# Swapping residues in a minibinder for a HIT domain-containing protein

The target is a HIT domain-containing protein from Actinomycetes.

Target sequence: MASVFSKIITGDLPARFVYRDKTCVAFLSIEPLRYGHTLVVPVEEVDKWTDLDPQTWTHLNEVALEIGEAIKNAYDTPRTGYVIAGFDVPHTHIHLFPTEKMEEYDFAKAYAAEDTDDAAMDEAAARIRQHLGTNEDGYRED

Starting minibinder: RVLTPDEVPYARFLRALREFTAQAESREEAKRVARRLFKYALGSKVVGVYRAAFEQAMRELDQ

A model of the two together, with the target as the first chain:
């Protein structure tokens, strides 16, 4: 059965997209470590990142670099966190989140989805899209 | 015969809810899965359509 992320990619489930191309998408985590927490996900459903085609892996990280810069500038934090864990959804995803201290690298402290503020989530998507030049579906605008 | 714009997201989301909840080992786990999936819809301009599908899935789990 297709993963939750594959269902988001195909449009069977909605998400707050910030980026989309032929190879990958990026959308906000519903359980953010901090607002702006974004997942970069390949269209191809491959469980472990070590099993990705090298060209796909390279493209994911080119996109992650651009989004990581956008997140840092959107939130004016000294760093963007980069983590691949992979235990929750068997579909490769890179976690990118604005961060200023090591203690924030703790998924046990993430907001539960029901505790997130919708206006803050909408603003997070809008800020990141503005820095990337993408629309609400994640596609690059003219 | 053609689905309206609201009927397409309703049908697709309800199908996804049914697929993922069917894998759950208990009714309570199935409900947790459905609630988690609905959280993806909270920012949508048609959140009311997704809510209707979610409520239908929850009713089905109570049967």
């Amino acid at each position: 059965m297709a993963s939750v992320f594959s269902k988001i990619i195909t449009g069977d489930l909605p998400a707050r997209f910030v980026y989309r191309d032929k190879t990958c998408v990026a959308f906000l985590s519903i359980e953010p470590l901090r607002y702006g927490h974004t997942l970069v996900v390949p269209v191809e459903e491959v469980d472990k990142w070590t099993d990705l085609d090298p060209q796909t892996w390279t493209h994911l990280n080119e996109v992650a670099l651009e989004i990581g810069e956008a997140i840092k500038n959107a939130y004016d934090t000294p760093r963007t966190g980069y983590v691949i864990a992979g235990f929750d959804v068997p579909h490769t995803h890179i976690h990118l989140f604005p961060t200023e201290k090591m203690e924030e690298y703790d998924f046990a402290k993430a907001y539960a989805a029901e505790d997130t503020d919708d206006a803050a989530m909408d603003e997070a998507a809008a800020r990141i899209r503005q820095h990337l030049g993408t629309n609400e579906d994640g596609y690059r605008e003219d | 015969r053609v689905l309206t714009p609201d009927e397409v997201p309703y049908a697709r989301f309800l199908r996804a809810l049914r697929e993922f909840t069917a894998q759950a080992e208990s009714r309570e786990e199935a409900k947790r899965v459905a609630r988690r999936l609905f959280k993806y819809a909270l920012g949508s301009k048609v959140v009311g359509v997704y809510r209707a599908a979610f409520e239908q899935a929850m009713r089905e789990l109570d049967q």

All structures here are modeled, so every effect on binding is a prediction, not a measurement.

## 1. Binder position 40

Tyr40, in the binder's second helix, rests against the target's Val4, Ile8 and Ile30. What does p.Tyr40Asn do?

Predicted binding is weaker than for the starting design, which remains the parent sequence. Asn40 keeps target Ile30 but trades Val4 and Ile8 for Pro14 and Ala15, and neighboring contacts rearrange. A small polar amide probably covers this hydrophobic patch less well than a ring.

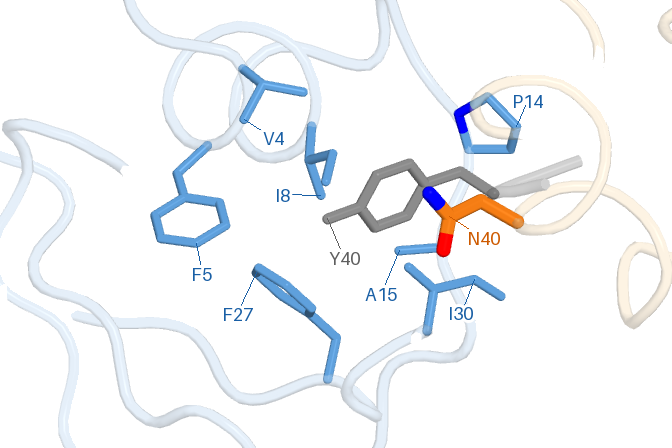
The p.Tyr40Asn swap near target Val4, Ile8, Pro14, Ala15 and Ile30, with the old side chain gray, the new one orange and target residues blue. In every panel, a dashed line is a polar contact in that particular model; the text goes by what most predictions agree on, which may be fewer bonds.

## 2. Binder position 50

In the third helix, Tyr50 lies against target Pro14. How does p.Tyr50Gln fare?

Computed binding goes down sharply, and the model cannot place the binder reliably. Aromatic rings stack well on proline, and flexible, polar glutamine probably cannot supply that fit.

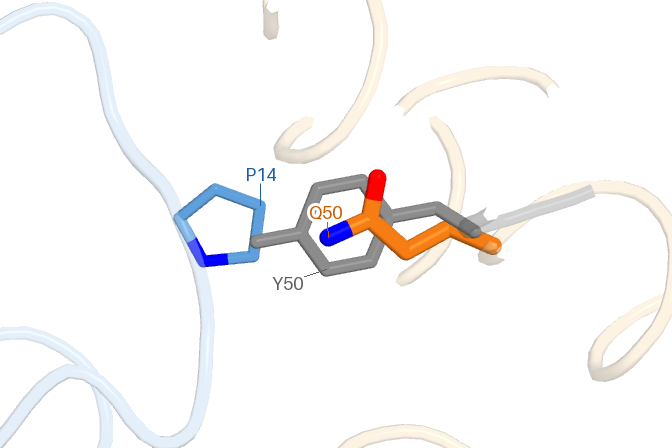
The p.Tyr50Gln swap beside target Pro14.

## 3. Binder positions 39 and 43

Lys39, in the second helix, meets target Ala113 and Glu114, while loop residue Gly43 grazes target Arg16 and Asp122. What follows from p.Lys39Glu with p.Gly43Leu?

Predicted binding is much weaker, with no dependable bound arrangement. Glutamate may be repelled by target Glu114, and leucine may crowd the loop, but their effects cannot be separated.

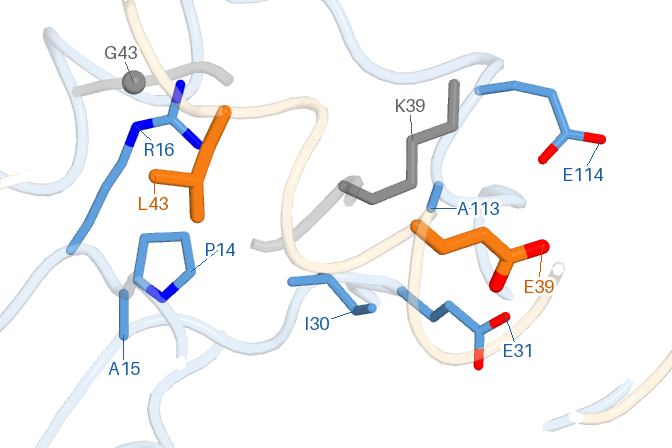
The p.Lys39Glu and p.Gly43Leu swaps, with target Arg16, Glu31, Ala113 and Glu114.

## 4. Binder positions 12 and 50

Arg12, in the first helix, forms a salt bridge with target Asp12 and a hydrogen bond to the backbone of target Thr10. Tyr50 covers target Pro14. What happens with p.Arg12Ser and p.Tyr50Arg?

The pair is computed to be strongly unfavorable, and the binder's placement becomes uncertain. Given candidate 2, losing the tyrosine ring could be explanation enough, though serine may contribute.

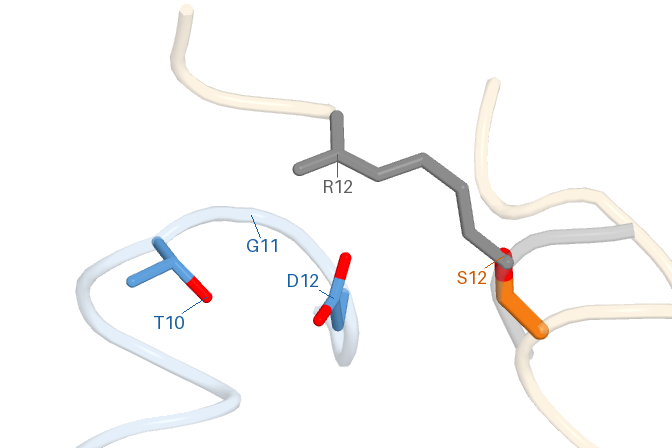
The p.Arg12Ser swap near target Thr10, Gly11 and Asp12.

## 5. Binder position 37

Leu37, in the second helix, touches target Val4. Where does p.Leu37Glu take the prediction?

Computed binding goes far down, leaving no trustworthy model of the complex. A charge is probably costly in these hydrophobic surroundings, and it might also disturb the packing of the binder's own helices.

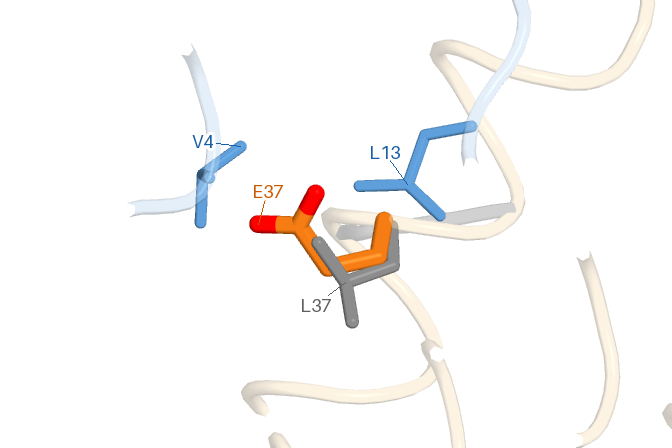
The p.Leu37Glu variant laid onto the parent's pose, with target Val4 and Leu13.

## 6. Binder positions 12 and 45

Arg12 engages target Thr10 and Asp12, and loop residue Lys45 forms a salt bridge with target Glu136. What is the effect of p.Arg12Ala plus p.Lys45Arg?

Predicted binding is about the same, so the parent sequence stays. Arg45 preserves the bridge to Glu136, while Ala12 only brushes target Asp12. Arg12's polar contacts apparently matter little, unless the other swap offsets their loss.

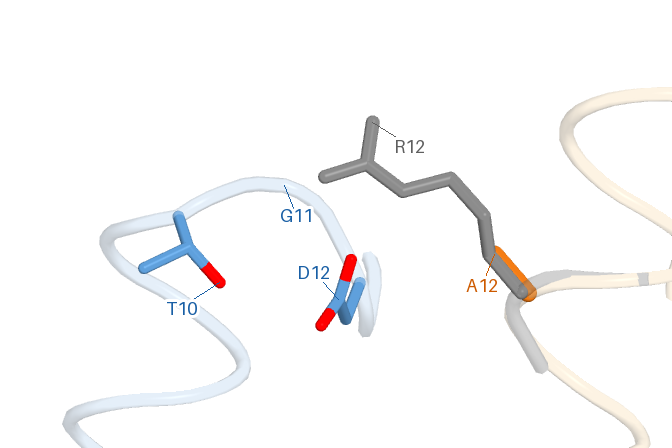
The p.Arg12Ala swap near target Thr10, Gly11 and Asp12.

## 7. Binder positions 12 and 19

Along the first helix, Arg12 pairs with target Asp12, and Glu19 with target Lys7. How do p.Arg12Val and p.Glu19Asp compare with the parent sequence?

Predicted binding is weaker. Val12 leans on target Asp12 without a salt bridge, and Asp19 loses Lys7, merely skimming target Met1. Since alanine was tolerated at position 12, aspartate's shorter reach is a plausible cause, although valine also suits helices poorly.

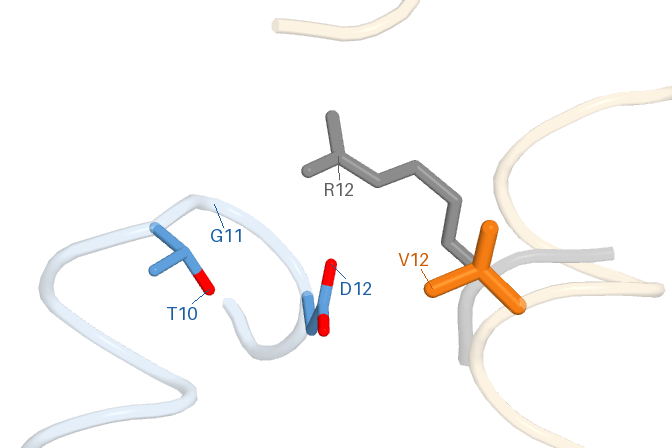
The p.Arg12Val swap near target Thr10, Gly11 and Asp12.

## 8. Binder positions 12 and 20

Phe20, in the first helix, nestles among target Met1, Ser3, Val4 and Lys7, while Arg12 reaches target Thr10 and Asp12. What comes of p.Arg12Met with p.Phe20Trp?

Computed binding goes down. Met12 touches Asp12 but makes no polar bonds. Trp20 keeps phenylalanine's partners, yet binder Leu37 loses target Val4. The bulkier ring may nudge the surfaces apart, though neither swap is tested alone.

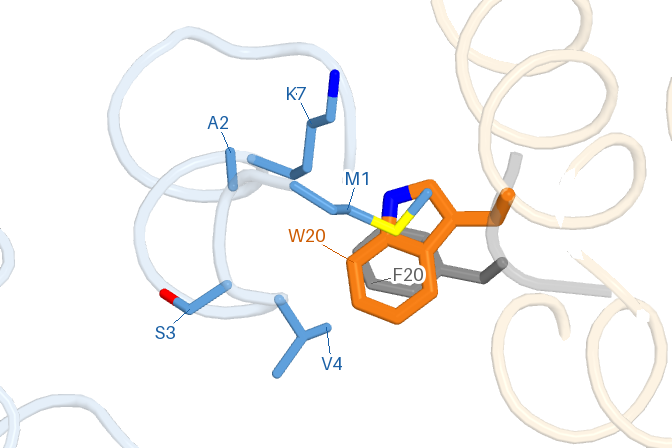
The p.Phe20Trp swap among target Met1, Ser3, Val4 and Lys7.

## 9. Binder positions 20 and 45

Phe20 sits against the target's N-terminal residues, and Lys45 pairs with target Glu136. What do p.Phe20Tyr and p.Lys45Ile do together?

The combination is computed to be unfavorable. Tyr20 gains hydrogen bonds to the backbone of target Ala2 and Val4, but Ile45 has no lasting partner, and binder Leu37 again loses Val4. The new bonds seemingly fail to repay the lost salt bridge, the altered packing, or both.

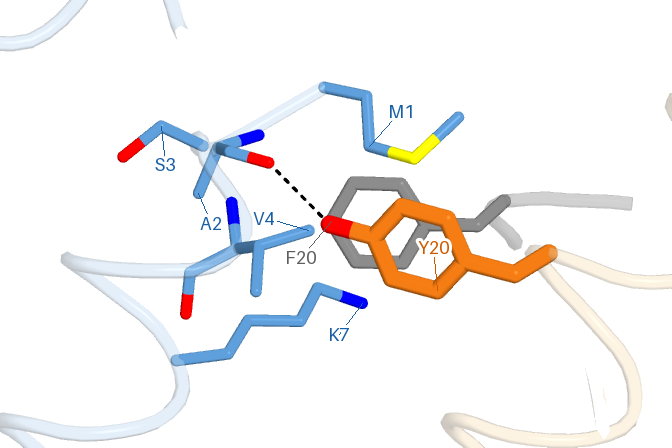
The p.Phe20Tyr swap among target Met1, Ala2, Ser3, Val4 and Lys7.

## 10. Binder positions 19 and 20

Glu19 and Phe20 both contact target Lys7, through charge and packing respectively. What results from p.Glu19Arg and p.Phe20Trp?

Predicted binding is far weaker, and no reliable placement emerges. Tryptophan was part of a milder loss in candidate 8, so a positive arginine facing the target's lysine probably adds to the damage.

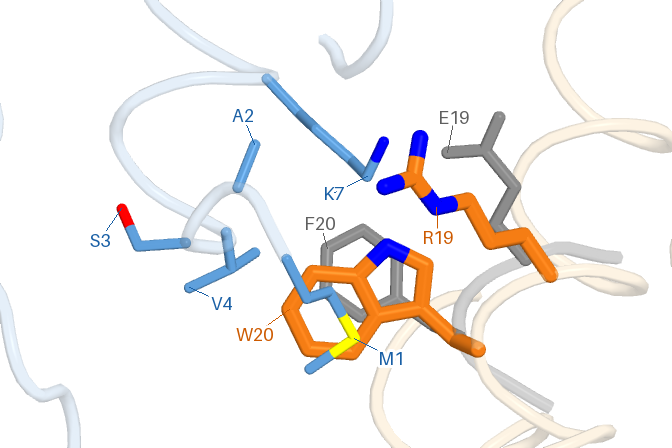
The p.Phe20Trp and p.Glu19Arg swaps near target Met1, Val4 and Lys7.

## 11. Binder positions 12 and 50

Arg12 bridges to target Asp12, and Tyr50 rests on target Pro14. How does a candidate with p.Arg12Lys and p.Tyr50Asp fare?

Computed binding goes down steeply, and the model settles on no convincing complex. Lysine retains the positive charge, so suspicion falls mainly on aspartate, which offers the proline no broad nonpolar face.

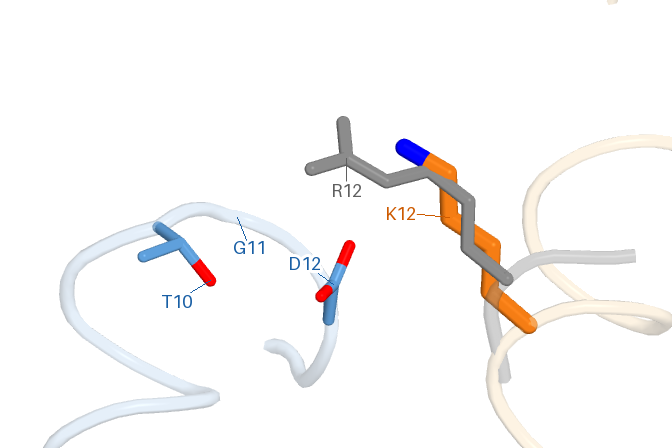
The p.Arg12Lys swap near target Thr10, Gly11 and Asp12.

## 12. Binder positions 25 and 35

Neither Glu25, in a loop, nor Arg35, in the second helix, touches the target consistently. What is the result of p.Glu25Asp with p.Arg35Tyr?

Predicted binding is stronger, and this candidate becomes the parent sequence. Asp25 stays out of contact, but Tyr35 settles against target Glu114. Binder Lys39 also gains a hydrogen bond to target Thr116 and a salt bridge to Asp118. The ring may steady this edge of the interface, although the gain belongs to the pair.

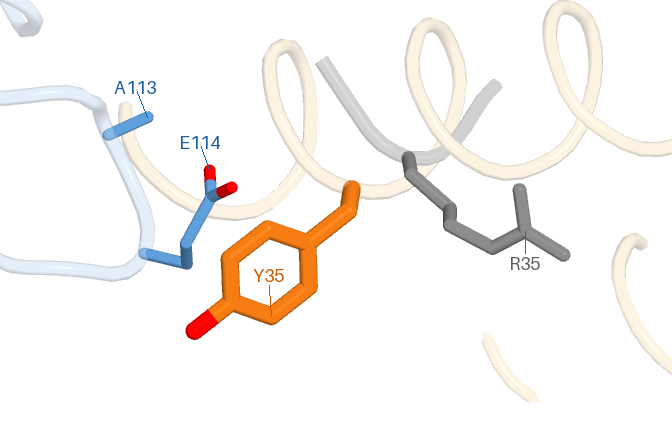
The p.Arg35Tyr swap beside target Ala113 and Glu114.

## 13. Binder positions 42 and 49

Leu42, in the second helix, leans on target Asp118, whereas Val49, in the third, has no regular target partner. What do p.Leu42Met and p.Val49Ile bring?

Computed binding goes up, and both swaps join the parent sequence. Met42 still meets Asp118, Ile49 remains off the interface, and binder Lys39 loses a hydrogen bond to the backbone of target Ala113. These contacts do not explain the gain; subtler packing within the binder is one possibility.

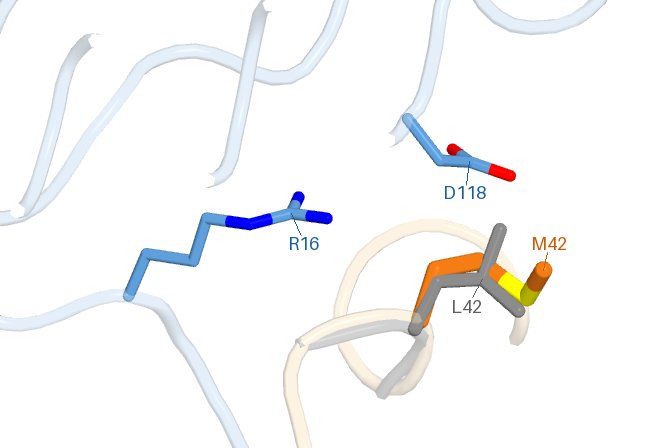
The p.Leu42Met swap near target Arg16 and Asp118.

## 14. Binder position 9

Pro9, in the first helix, makes no persistent contact with the target. What does p.Pro9Arg do?

The swap is computed to be favorable and is carried into the parent sequence. Arg9 has no stable target partner either, so contacts offer no explanation. Replacing proline may help the helix form, or the added positive charge may suit an acidic target.

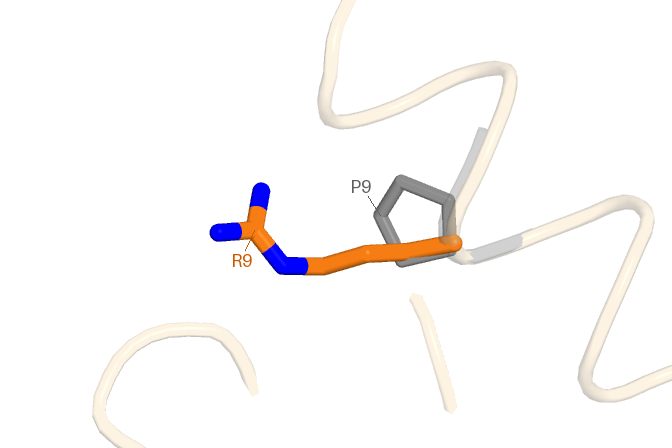
The p.Pro9Arg swap, with no target residue close enough to be drawn.

## 15. Binder position 40

In the current parent sequence, Tyr40 contacts target Ile8, Ala15, Phe27 and Ile30. How does p.Tyr40Ile fare?

Predicted binding is much weaker. Ile40 reaches only target Pro14 and Ile30. Binder residues 39, 42 and 43 find new contacts, but binder Phe13, Ala16 and Tyr35 lose target Pro14, Leu13 and Glu114, respectively. Together with the asparagine result, this suggests that the site needs the ring's size and shape, and that hydrophobicity alone is insufficient.

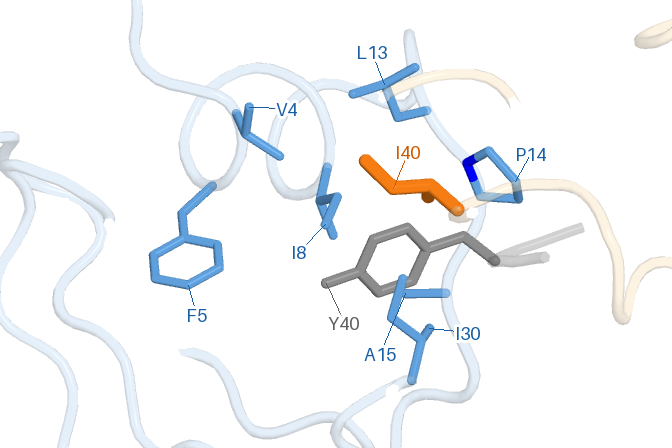
The p.Tyr40Ile swap near target Ile8, Pro14, Ala15 and Ile30.

## 16. Binder positions 23 and 39

Gln23, in the first helix, touches target Met1. Lys39 lies along target Ile30 and Ala113 and bonds with Thr116 and Asp118. What follows from p.Gln23Arg and p.Lys39Glu?

Computed binding goes down by a wide margin. Arg23 retains Met1, and Glu39 retains Ile30 and Ala113, but the hydrogen bond and salt bridge disappear. Charge reversal beside Asp118 is the likelier cause, consistent with candidate 3, though it is not isolated.

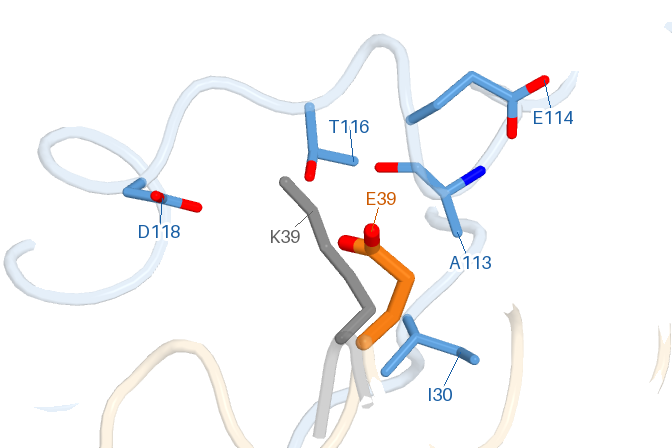
The p.Lys39Glu swap near target Ile30, Ala113, Thr116 and Asp118.

## 17. Binder position 45

Lys45 forms its salt bridge with target Glu136. What does p.Lys45Arg do on its own?

Predicted binding is essentially unchanged, and the parent sequence keeps lysine. Arg45 makes the same bridge, so either positive side chain seems to serve. This also supports reading the alanine in candidate 6 as nearly neutral.

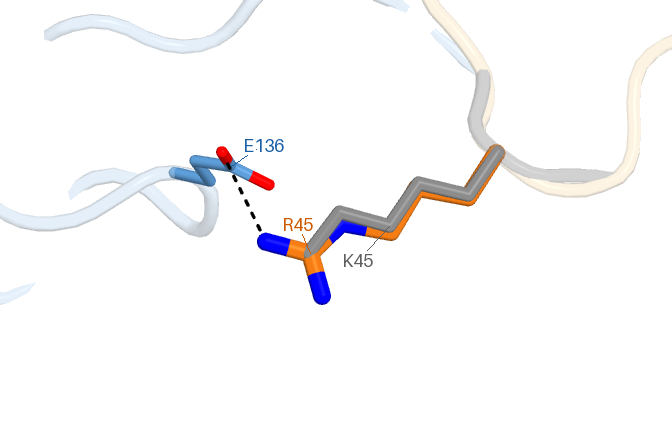
The p.Lys45Arg swap beside target Glu136.

## 18. Binder positions 23 and 50

Gln23 rests on target Met1, and Tyr50 on target Pro14. What happens with p.Gln23Glu plus p.Tyr50Arg?

The pair is computed to be highly unfavorable, and the binder's position cannot be assigned with confidence. Every tested replacement of Tyr50 shares this outcome, which points to the missing ring and leaves the effect of Glu23 unknown.

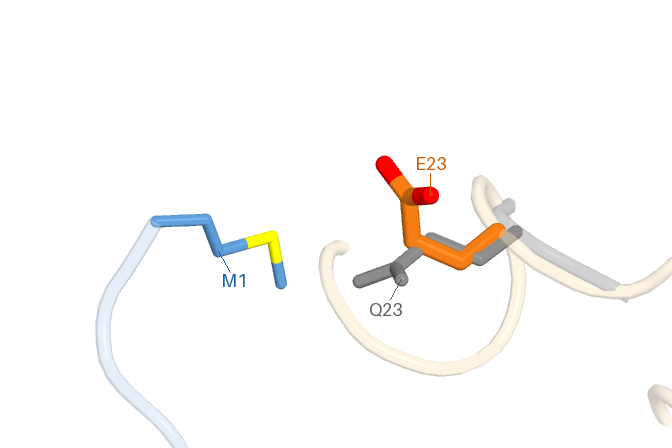
The p.Gln23Glu variant laid onto the parent's pose, with target Met1.

## 19. Binder positions 13 and 45

Phe13, in the first helix, covers target Leu13 and Pro14, while Lys45 pairs with target Glu136. How do p.Phe13His and p.Lys45Ala fare?

Predicted binding is weaker. His13 keeps target Leu13 and hydrogen-bonds to the backbone of target Asp12, but loses Pro14. Ala45 loses Glu136, while binder Leu37 picks up target Leu13. Reduced nonpolar cover, the missing salt bridge, or both could be responsible.

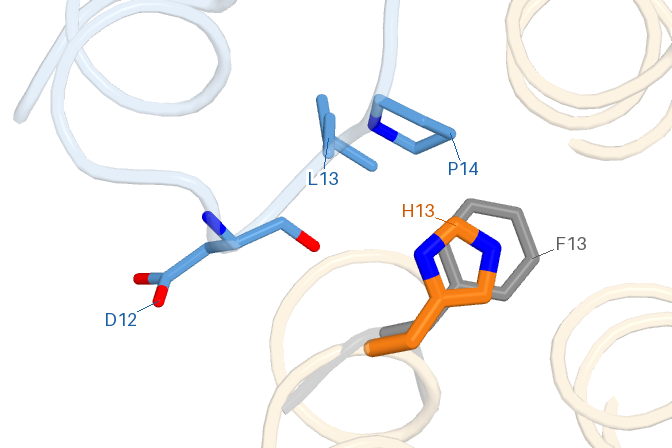
The p.Phe13His swap near target Asp12, Leu13 and Pro14.

## The best design and what the target favors

Candidate 14 is the best overall, carrying p.Pro9Arg, p.Glu25Asp, p.Arg35Tyr, p.Leu42Met and p.Val49Ile. Its interface is confidently modeled, and its predicted binding is far stronger than the starting design's.

Final sequence: RVLTPDEVRYARFLRALREFTAQADSREEAKRVAYRLFKYAMGSKVVGIYRAAFEQAMRELDQ

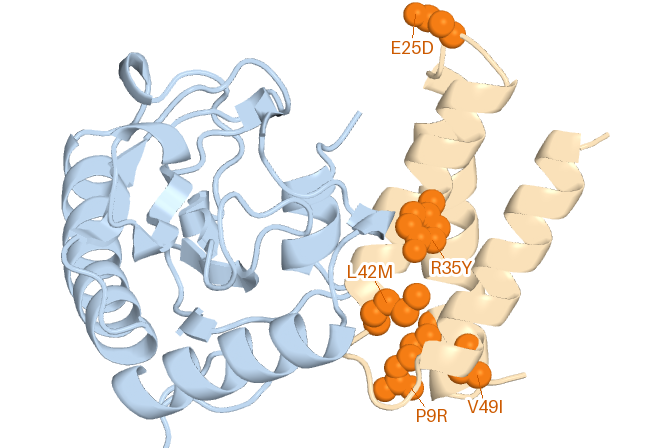
The whole final complex, with the target pale blue, the binder pale orange and side chains that differ from the start as orange spheres.

The predictions favor aromatic rings over the target's nonpolar surface. The clearest cases are binder Tyr40, against target Ile8, Ala15, Phe27 and Ile30, and binder Tyr50, against target Pro14. Paired swaps also support binder Phe13 on target Leu13 and Pro14, and binder Phe20 at the target's N-terminus.

Around these, they favor complementary charges: binder Lys39 near target Asp118, lysine or arginine at binder position 45 for target Glu136, and a full-length glutamate at binder position 19 for target Lys7. Binder Arg12 appears more dispensable. The modeled gains come with Tyr35 and Met42 facing the target, each introduced alongside a partner swap, and with arginine replacing proline away from the contact surface.

The predictions argue against removing the rings at binder positions 40 and 50, putting a negative charge in place of Leu37, or reversing the charges at 19 and 39. More tentatively, they discourage enlarging Phe20 or trading nonpolar packing for an extra hydrogen bond.